Redesigning a minibinder against a QdtA cupin protein

The target is a sugar 3,4-ketoisomerase QdtA cupin domain-containing protein from Flavobacteriaceae, possibly one domain of the full protein. The site is a largely hydrophobic patch of beta strands with adjoining loops, and a 65-residue minibinder lays two helices against it.

Target sequence: MASLVHIPGAVFEDERGLLTFFNTFDMSAVKRLYQIAPANTQIIRAWQGHQIEQKWFYCIQGSFLIQTVAIDDFDAPSPKAEIQKHQLSEKEPKVMHLPGGHASGIQATAPNSVLLVFSDVTLDESKADDYRFQVNYWKTEWMVSSQ

Starting binder: SDLSYEEMMRLFQDQWDALMERLQELPAQGAGNNEERQEVFQQMIYVRAAMNRFVEEEEEEEASQ

Predicted structure:
């Protein structure tokens, strides 16, 4: 099972502004892109899992809390599985790679946040590999609404 | 410039939408496809940052009045 990794962005600044780039992000497998712009920081999108589909997350605006669970058995995942928490922010550019065999949950932690999601499968392939679990299936704490 | 705030925001959104469409239309395989995808992604980051700077500058001007 491939490990979840963070791909750091590089930043170059001159008198014209900032340039952010990701030379180490191998996008050759990417087949689909979509964005998530939650209406507010109260919305929690959890849990969606895939056996095969890989995803890459990038916070283009604002900030997000993303929580992930490695899944041992997609028919009956352990409810005591370890949860990993990841912070993504426009202020610290990085791409989070989520391999197959995981579930994820997503919450914006600042208003007007936008998350880009890249995937290595088409929408039809994704629908055939889509597993959903109730938000309380794994016990965890989500961010309290920001000020 | 003679562009309104709303016209500027529409131009930013049009640029963003065009970049999103271009990235989604690129073929999944091929040696040059990764470089082109990275260039489109870099442009999307730039457009979003420029949009955010424009919004911040407009809010600062309103707050200073």
């Amino acid at each position: 099972m491939a490990s979840l990794v963070h791909i750091p962005g590089a930043v170059f600044e001159d008198e014209r502004g900032l340039l952010t780039f990701f030379n180490t992000f191998d996008m050759s497998a990417v087949k689909r892109l979509y964005q998530i712009a939650p209406a507010n920081t109260q919305i929690i999108r959890a849990w969606q899992g895939h056996q095969i589909e890989q995803k890459w997350f990038y916070c283009i605006q604002g900030s997000f809390l993303i929580q992930t669970v490695a899944i041992d058995d997609f028919d009956a995942p352990s409810p005591k599985a370890e949860i990993q928490k990841h912070q993504l922010s426009e202020k610290e550019p990085k791409v989070m790679h989520l391999p197959g065999g995981h579930a994820s949950g997503i919450q914006a932690t600042a208003p007007n946040s936008v998350l880009l999601v890249f995937s290595d499968v088409t929408l039809d392939e994704s629908k055939a590999d889509d597993y959903r679990f109730q938000v309380n299936y794994w016990k965890t704490e989500w961010m309290v609404s920001s000020q | 410039s003679d562009l309104s705030y709303e016209e500027m925001m529409r131009l930013f959104q049009d640029q963003w939408d065009a970049l999103m469409e271009r990235l989604q239309e690129l073929p999944a395989q091929g040696a040059g496809n990764n470089e082109e995808r990275q260039e489109v992604f870099q442009q999307m980051i730039y457009v979003r940052a420029a949009m955010n700077r424009f919004v911040e500058e407009e809010e600062e001007e309103e707050a200073s009045q």

All structures and binding verdicts here are computed predictions, not measurements. Each round makes one replacement in the parent sequence, meaning the best binder so far.

Round 1. For the R48Y variant, the predicted verdict is a greatly impaired binder. In the parent, R48 on helix 2 lies against target I60. Tyrosine trades a flexible, charged side chain for a rigid ring, but the variant cannot be placed reliably on the target, so the cause of the loss stays open.

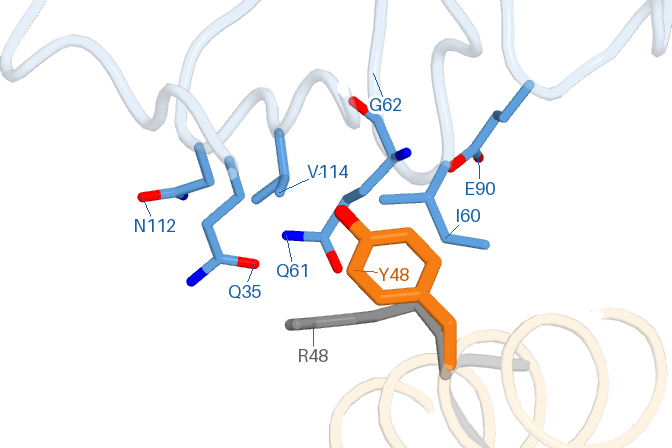
R48Y laid onto the parent's pose near target I60, Q61 and E90, with the old side chain gray, the new one orange and target residues blue. Here and below, any dashes link polar atoms that lie close in one sampled model; only those that persist from model to model count as bonds in the text.

Round 2. Due to F41L, the modelled interaction is undermined. Binder F41, on helix 2, sits in a hydrophobic pocket formed by target F22, F25, M27, Y58, V95 and F118. The variant's position is uncertain, but leucine is smaller and not aromatic, and probably fills that pocket less well.

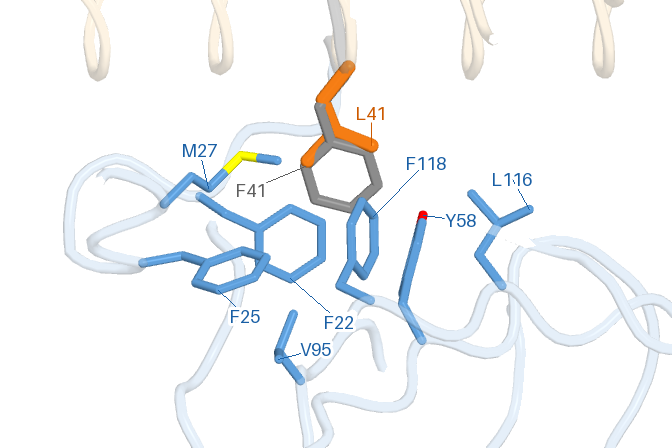
F41L among target F22, F25, M27, Y58, V95 and F118.

Round 3. With L23D, the binder ranks far below the parent sequence in predicted binding. Its L23, on helix 1, rests against target M27, L33 and F118. No dependable arrangement emerges for aspartate; burying a short, charged side chain among these nonpolar groups is presumably costly.

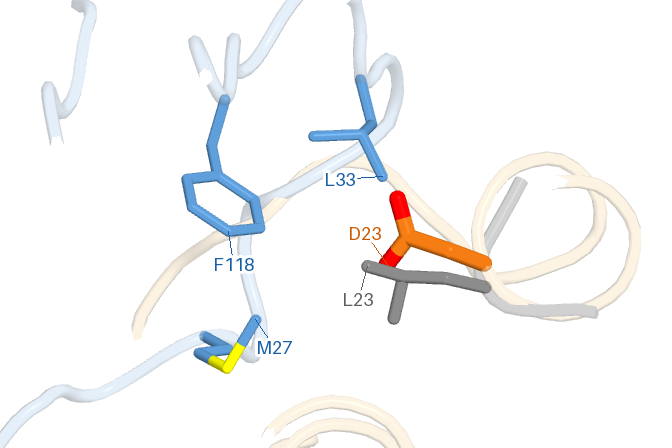
L23D overlaid on the parent's pose, beside target M27, L33 and F118.

Round 4. Of the parent sequence and the L23K variant, the better predicted binder is the parent, by a wide margin. Lysine offers a longer reach toward target M27, L33 and F118, yet this complex is also poorly defined. Since both charges fare badly, the patch likely needs a nonpolar partner.

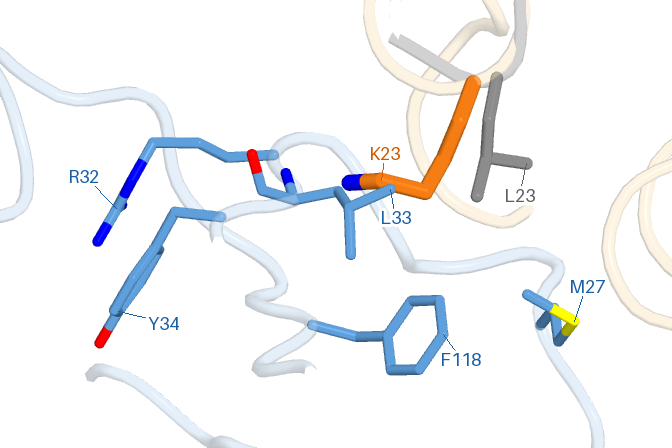
L23K superimposed on the parent's pose, near target M27, L33 and F118.

Round 5. Carrying R48K, the binder forms a computed interaction weaker than the parent's. Lysine keeps the positive charge, so charge alone seems not to account for what arginine does beside target I60. Its reach or flat guanidinium group may matter, though there is no trustworthy variant structure to check.

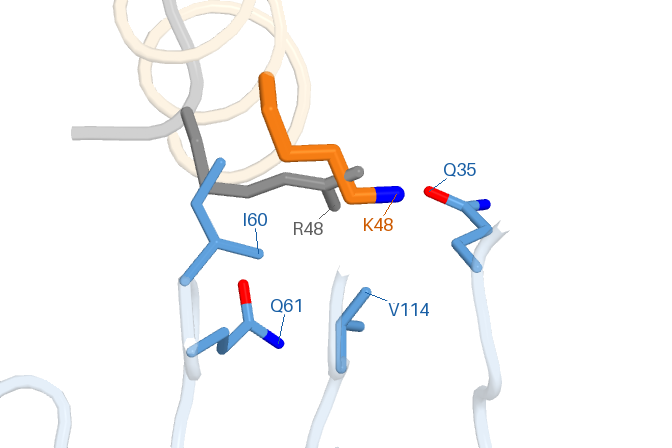
R48K with target Q35, I60, Q61 and V114.

Round 6. The binder with I45F is expected to bind far less avidly than the parent sequence. Its I45, a helical turn from F41, fits against target T20, F22 and Y58. The model cannot settle the variant's placement, but a plausible reading is that the ring is too bulky for this space.

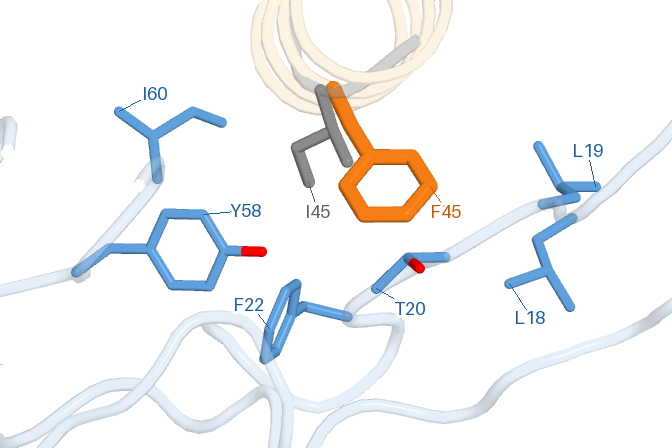
I45F laid onto the parent's pose, by target T20, F22 and Y58.

Round 7. For R37F, the predicted verdict is an impaired binder. R37 on binder helix 2 leans on target M27 and hydrogen-bonds to the backbone of target V30. Where phenylalanine would sit is unclear, but its side chain cannot make that bond, which may explain the loss.

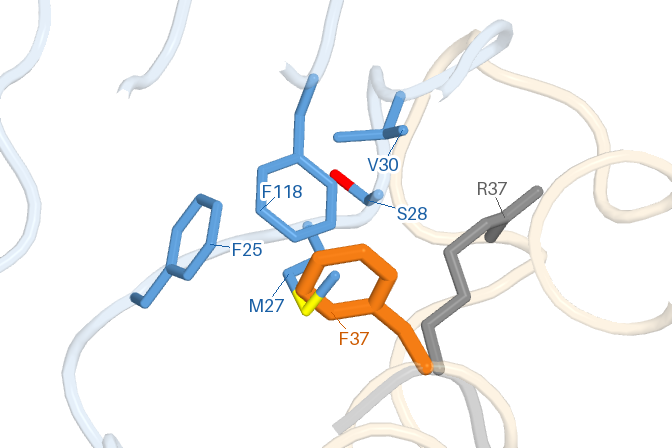
R37F overlaid on the parent's pose, near target M27, S28 and V30.

Round 8. Due to N34E, the predicted interaction is badly undermined. Binder N34, on helix 2, nestles against target loop residues D26, M27 and S28 and hydrogen-bonds to the M27 backbone. The variant has no reliable geometry; glutamate's extra length, lack of a donor group and negative charge near target D26 could all contribute.

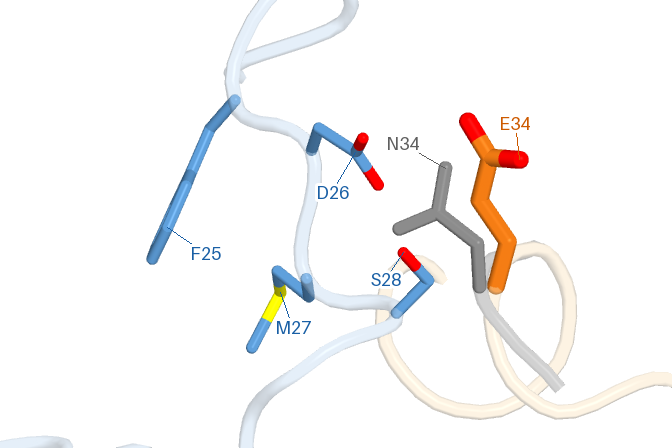
N34E superimposed on the parent's pose, beside target D26, M27 and S28.

Round 9. With A28G, the binder ranks alongside the parent sequence in predicted binding. A28 on binder helix 1 touches target K31, whereas glycine keeps no lasting contact. That methyl group apparently contributes little, and the parent stays as it is.

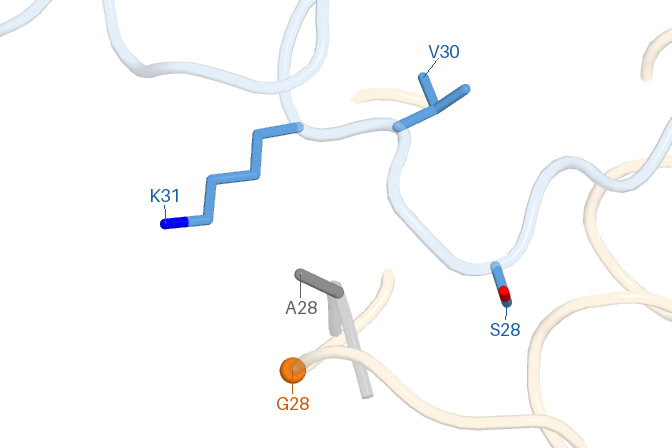
A28G near target S28, V30 and K31.

Round 10. Between the parent sequence and the Q38V variant, the prediction strongly favors the parent. Q38 on binder helix 2 hydrogen-bonds to the backbone of target F22, N23 and F25 and lies against M27. Valine yields no credible docked structure, probably because a short, nonpolar side chain cannot satisfy those backbone groups.

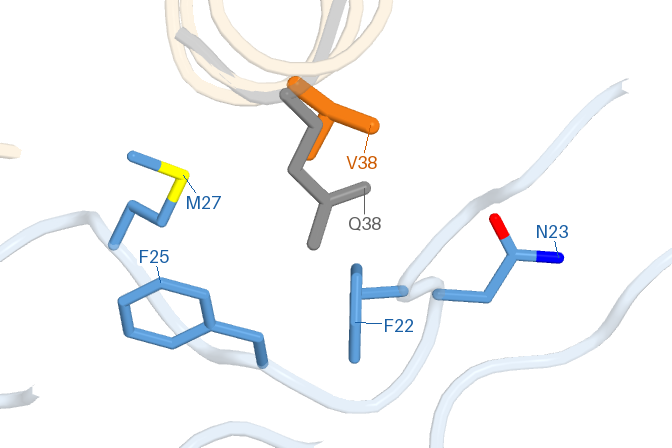
Q38V laid onto the parent's pose, with target F22, N23, F25 and M27.

Round 11. Carrying R37E, the binder makes a modelled interaction far weaker than the parent's. Its placement is unresolved, but glutamate, like phenylalanine, cannot replace arginine as a donor to the backbone of target V30. A negative charge facing backbone carbonyls might explain why this loss is the larger.

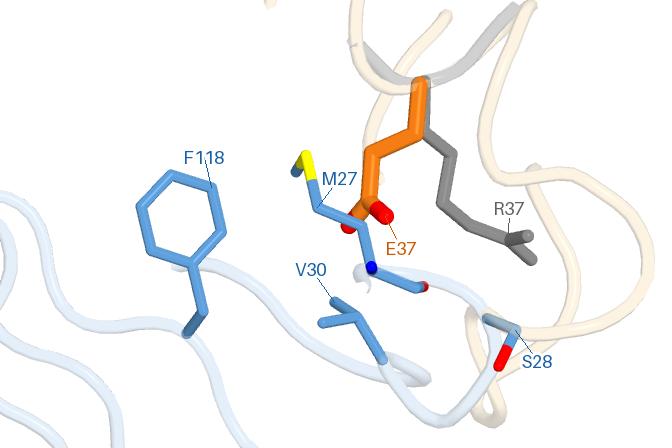
R37E overlaid on the parent's pose, next to target M27, S28 and V30.

Round 12. The binder with L23M is predicted to bind much more avidly than the parent sequence. Methionine meets the same target residues as leucine, M27, L33 and F118, so the contacts alone do not explain the gain. Its flexible, unbranched chain may fit more comfortably while staying nonpolar. L23M is carried forward into the new parent.

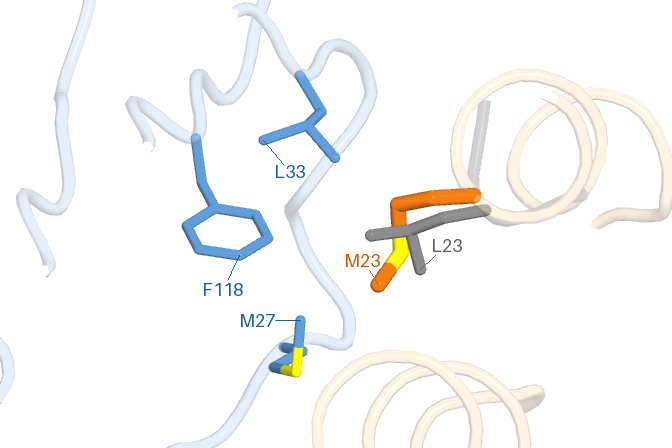
L23M with target M27, L33 and F118.

Round 13. For R48Y, now on the L23M background, the predicted verdict is an equivalent binder. Tyrosine keeps arginine's contact with target I60 and adds Q61. Elsewhere, binder Q42 gains target F21, while binder M20, N34 and M44 lose packing against target Y34, M27 and L116, respectively. The replacement is not kept. Its heavy cost in round 1 evidently depends on context, and M23 may steady the complex enough to tolerate it.

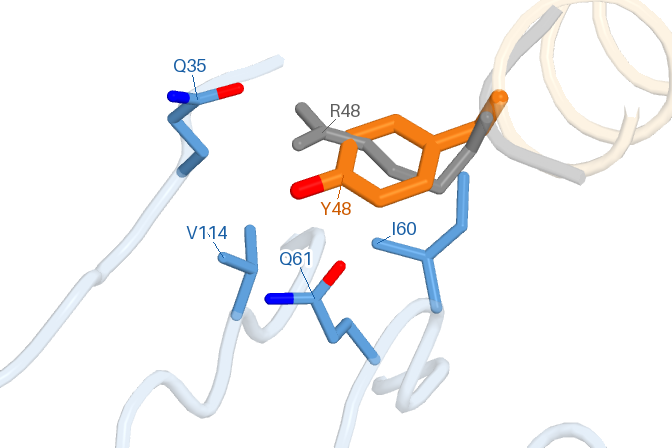
R48Y beside target Q35, I60, Q61 and V114.

Round 14. Due to Q24W, the computed interaction is weakened. Q24 on binder helix 1 hydrogen-bonds to the backbone of target L33, a residue that tryptophan only grazes. Binder M20, M23 and N34 also lose packing against target Y34, F118 and M27, respectively. The large ring seems to give up a specific polar contact for little in return.

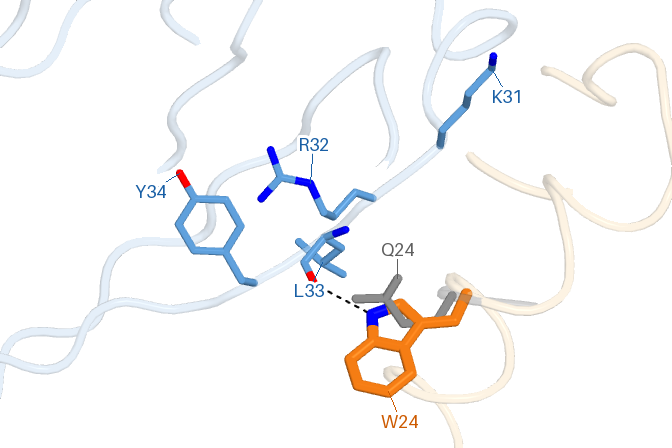
Q24W alongside target K31, R32, L33 and Y34.

Round 15. With A63G, the binder is predicted to rank level with the parent sequence. The position lies at the far end of helix 2, where neither alanine nor glycine holds a contact with the target. That fits the neutral result, and alanine stays.

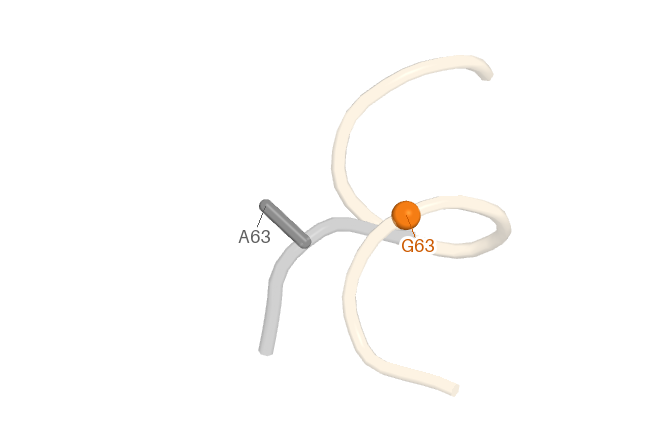
A63G, with no target residue near enough to be drawn.

Round 16. Of the parent sequence and the P27I variant, the better predicted binder is the variant, by a large margin. P27 on binder helix 1 merely brushes target V30, while isoleucine sits against both V30 and K31. Binder Q42 also picks up target F21, and binder N52 hydrogen-bonds to target E90. Meanwhile, binder M20 loses target Y34, and binder M23 loses target M27 and F118. The gain may come from added nonpolar contact, from freeing the helix of proline's constraints, or both. P27I joins L23M in the parent.

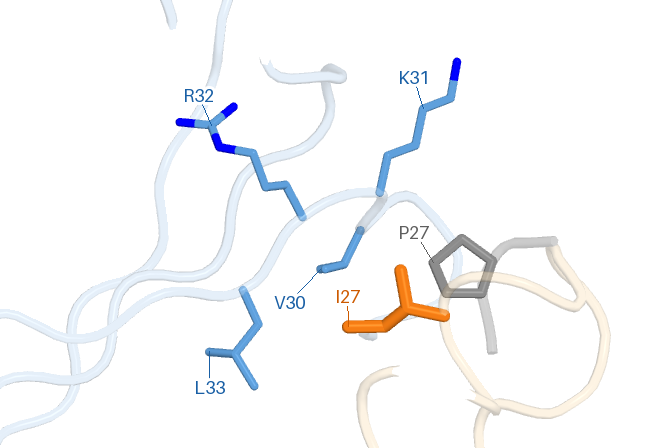
P27I with target V30, K31, R32 and L33.

Round 17. Carrying N34Y, the binder forms a predicted interaction far weaker than the parent's. Asparagine touches target D26 and bonds to the M27 backbone; tyrosine instead rests on target S28. Binder Q38 also loses its bonds to the backbone of target F22 and N23, along with its packing against N23. New contacts from binder M23 to target M27 and binder I27 to target R32 do not compensate. The ring probably crowds the loop and disturbs the neighboring hydrogen bonds.

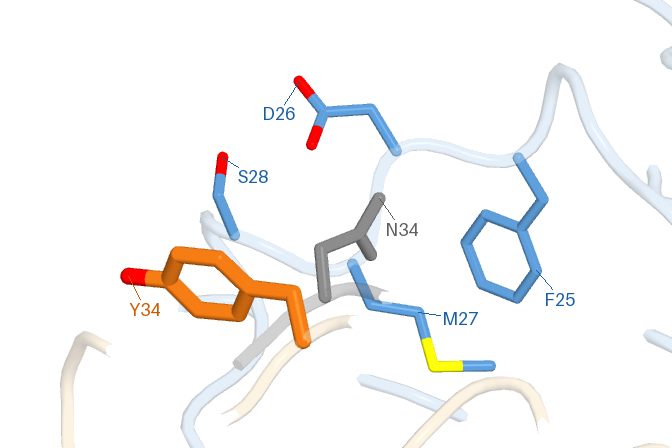
N34Y near target F25, D26, M27 and S28.

Round 18. The binder with Y46F is expected to bind about as avidly as the parent sequence. Either ring at this helix 2 position makes only glancing contact with target L18, so the hydroxyl appears dispensable. The parent is retained.

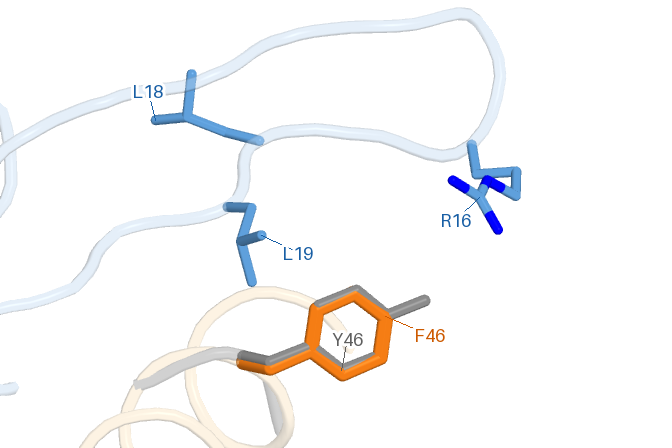
Y46F beside target R16, L18 and L19.

The best design overall carries L23M and P27I. It has a confidently modelled interface and is predicted to bind far better than the starting binder.

Final binder: SDLSYEEMMRLFQDQWDALMERMQELIAQGAGNNEERQEVFQQMIYVRAAMNRFVEEEEEEEASQ

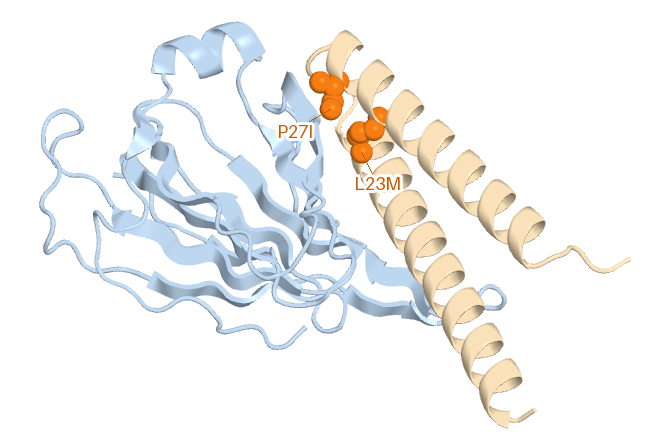
The whole final complex, with the target pale blue, the binder pale orange and the replaced side chains, M23 and I27, as orange spheres.

The predictions favor a closely fitted hydrophobic center. On the binder, that means aromatic F41 in the pocket around target F22, Y58 and F118, with medium-sized, aliphatic I45 beside it. Helix 1 does best with flexible, nonpolar methionine at 23 against target L33, and isoleucine at 27 against target V30 and K31. Binder W16 and M20 add packing, though neither is tested here.

Around that center, the predictions favor side chains that hydrogen-bond to the target's backbone: binder Q24 to target L33, and binder N34, R37 and Q38 to the target loop running from F22 to V30. Arginine is the safest choice at binder position 48, beside target I60 and Q61, although tyrosine is tolerated with M23 present. The small replacements at binder positions 28, 46 and 63 make little difference. The changes to avoid in the binder are charge at 23, a smaller side chain at 41, bulky rings at 24, 34 or 45, and anything that removes the hydrogen-bond donors at 34, 37 or 38.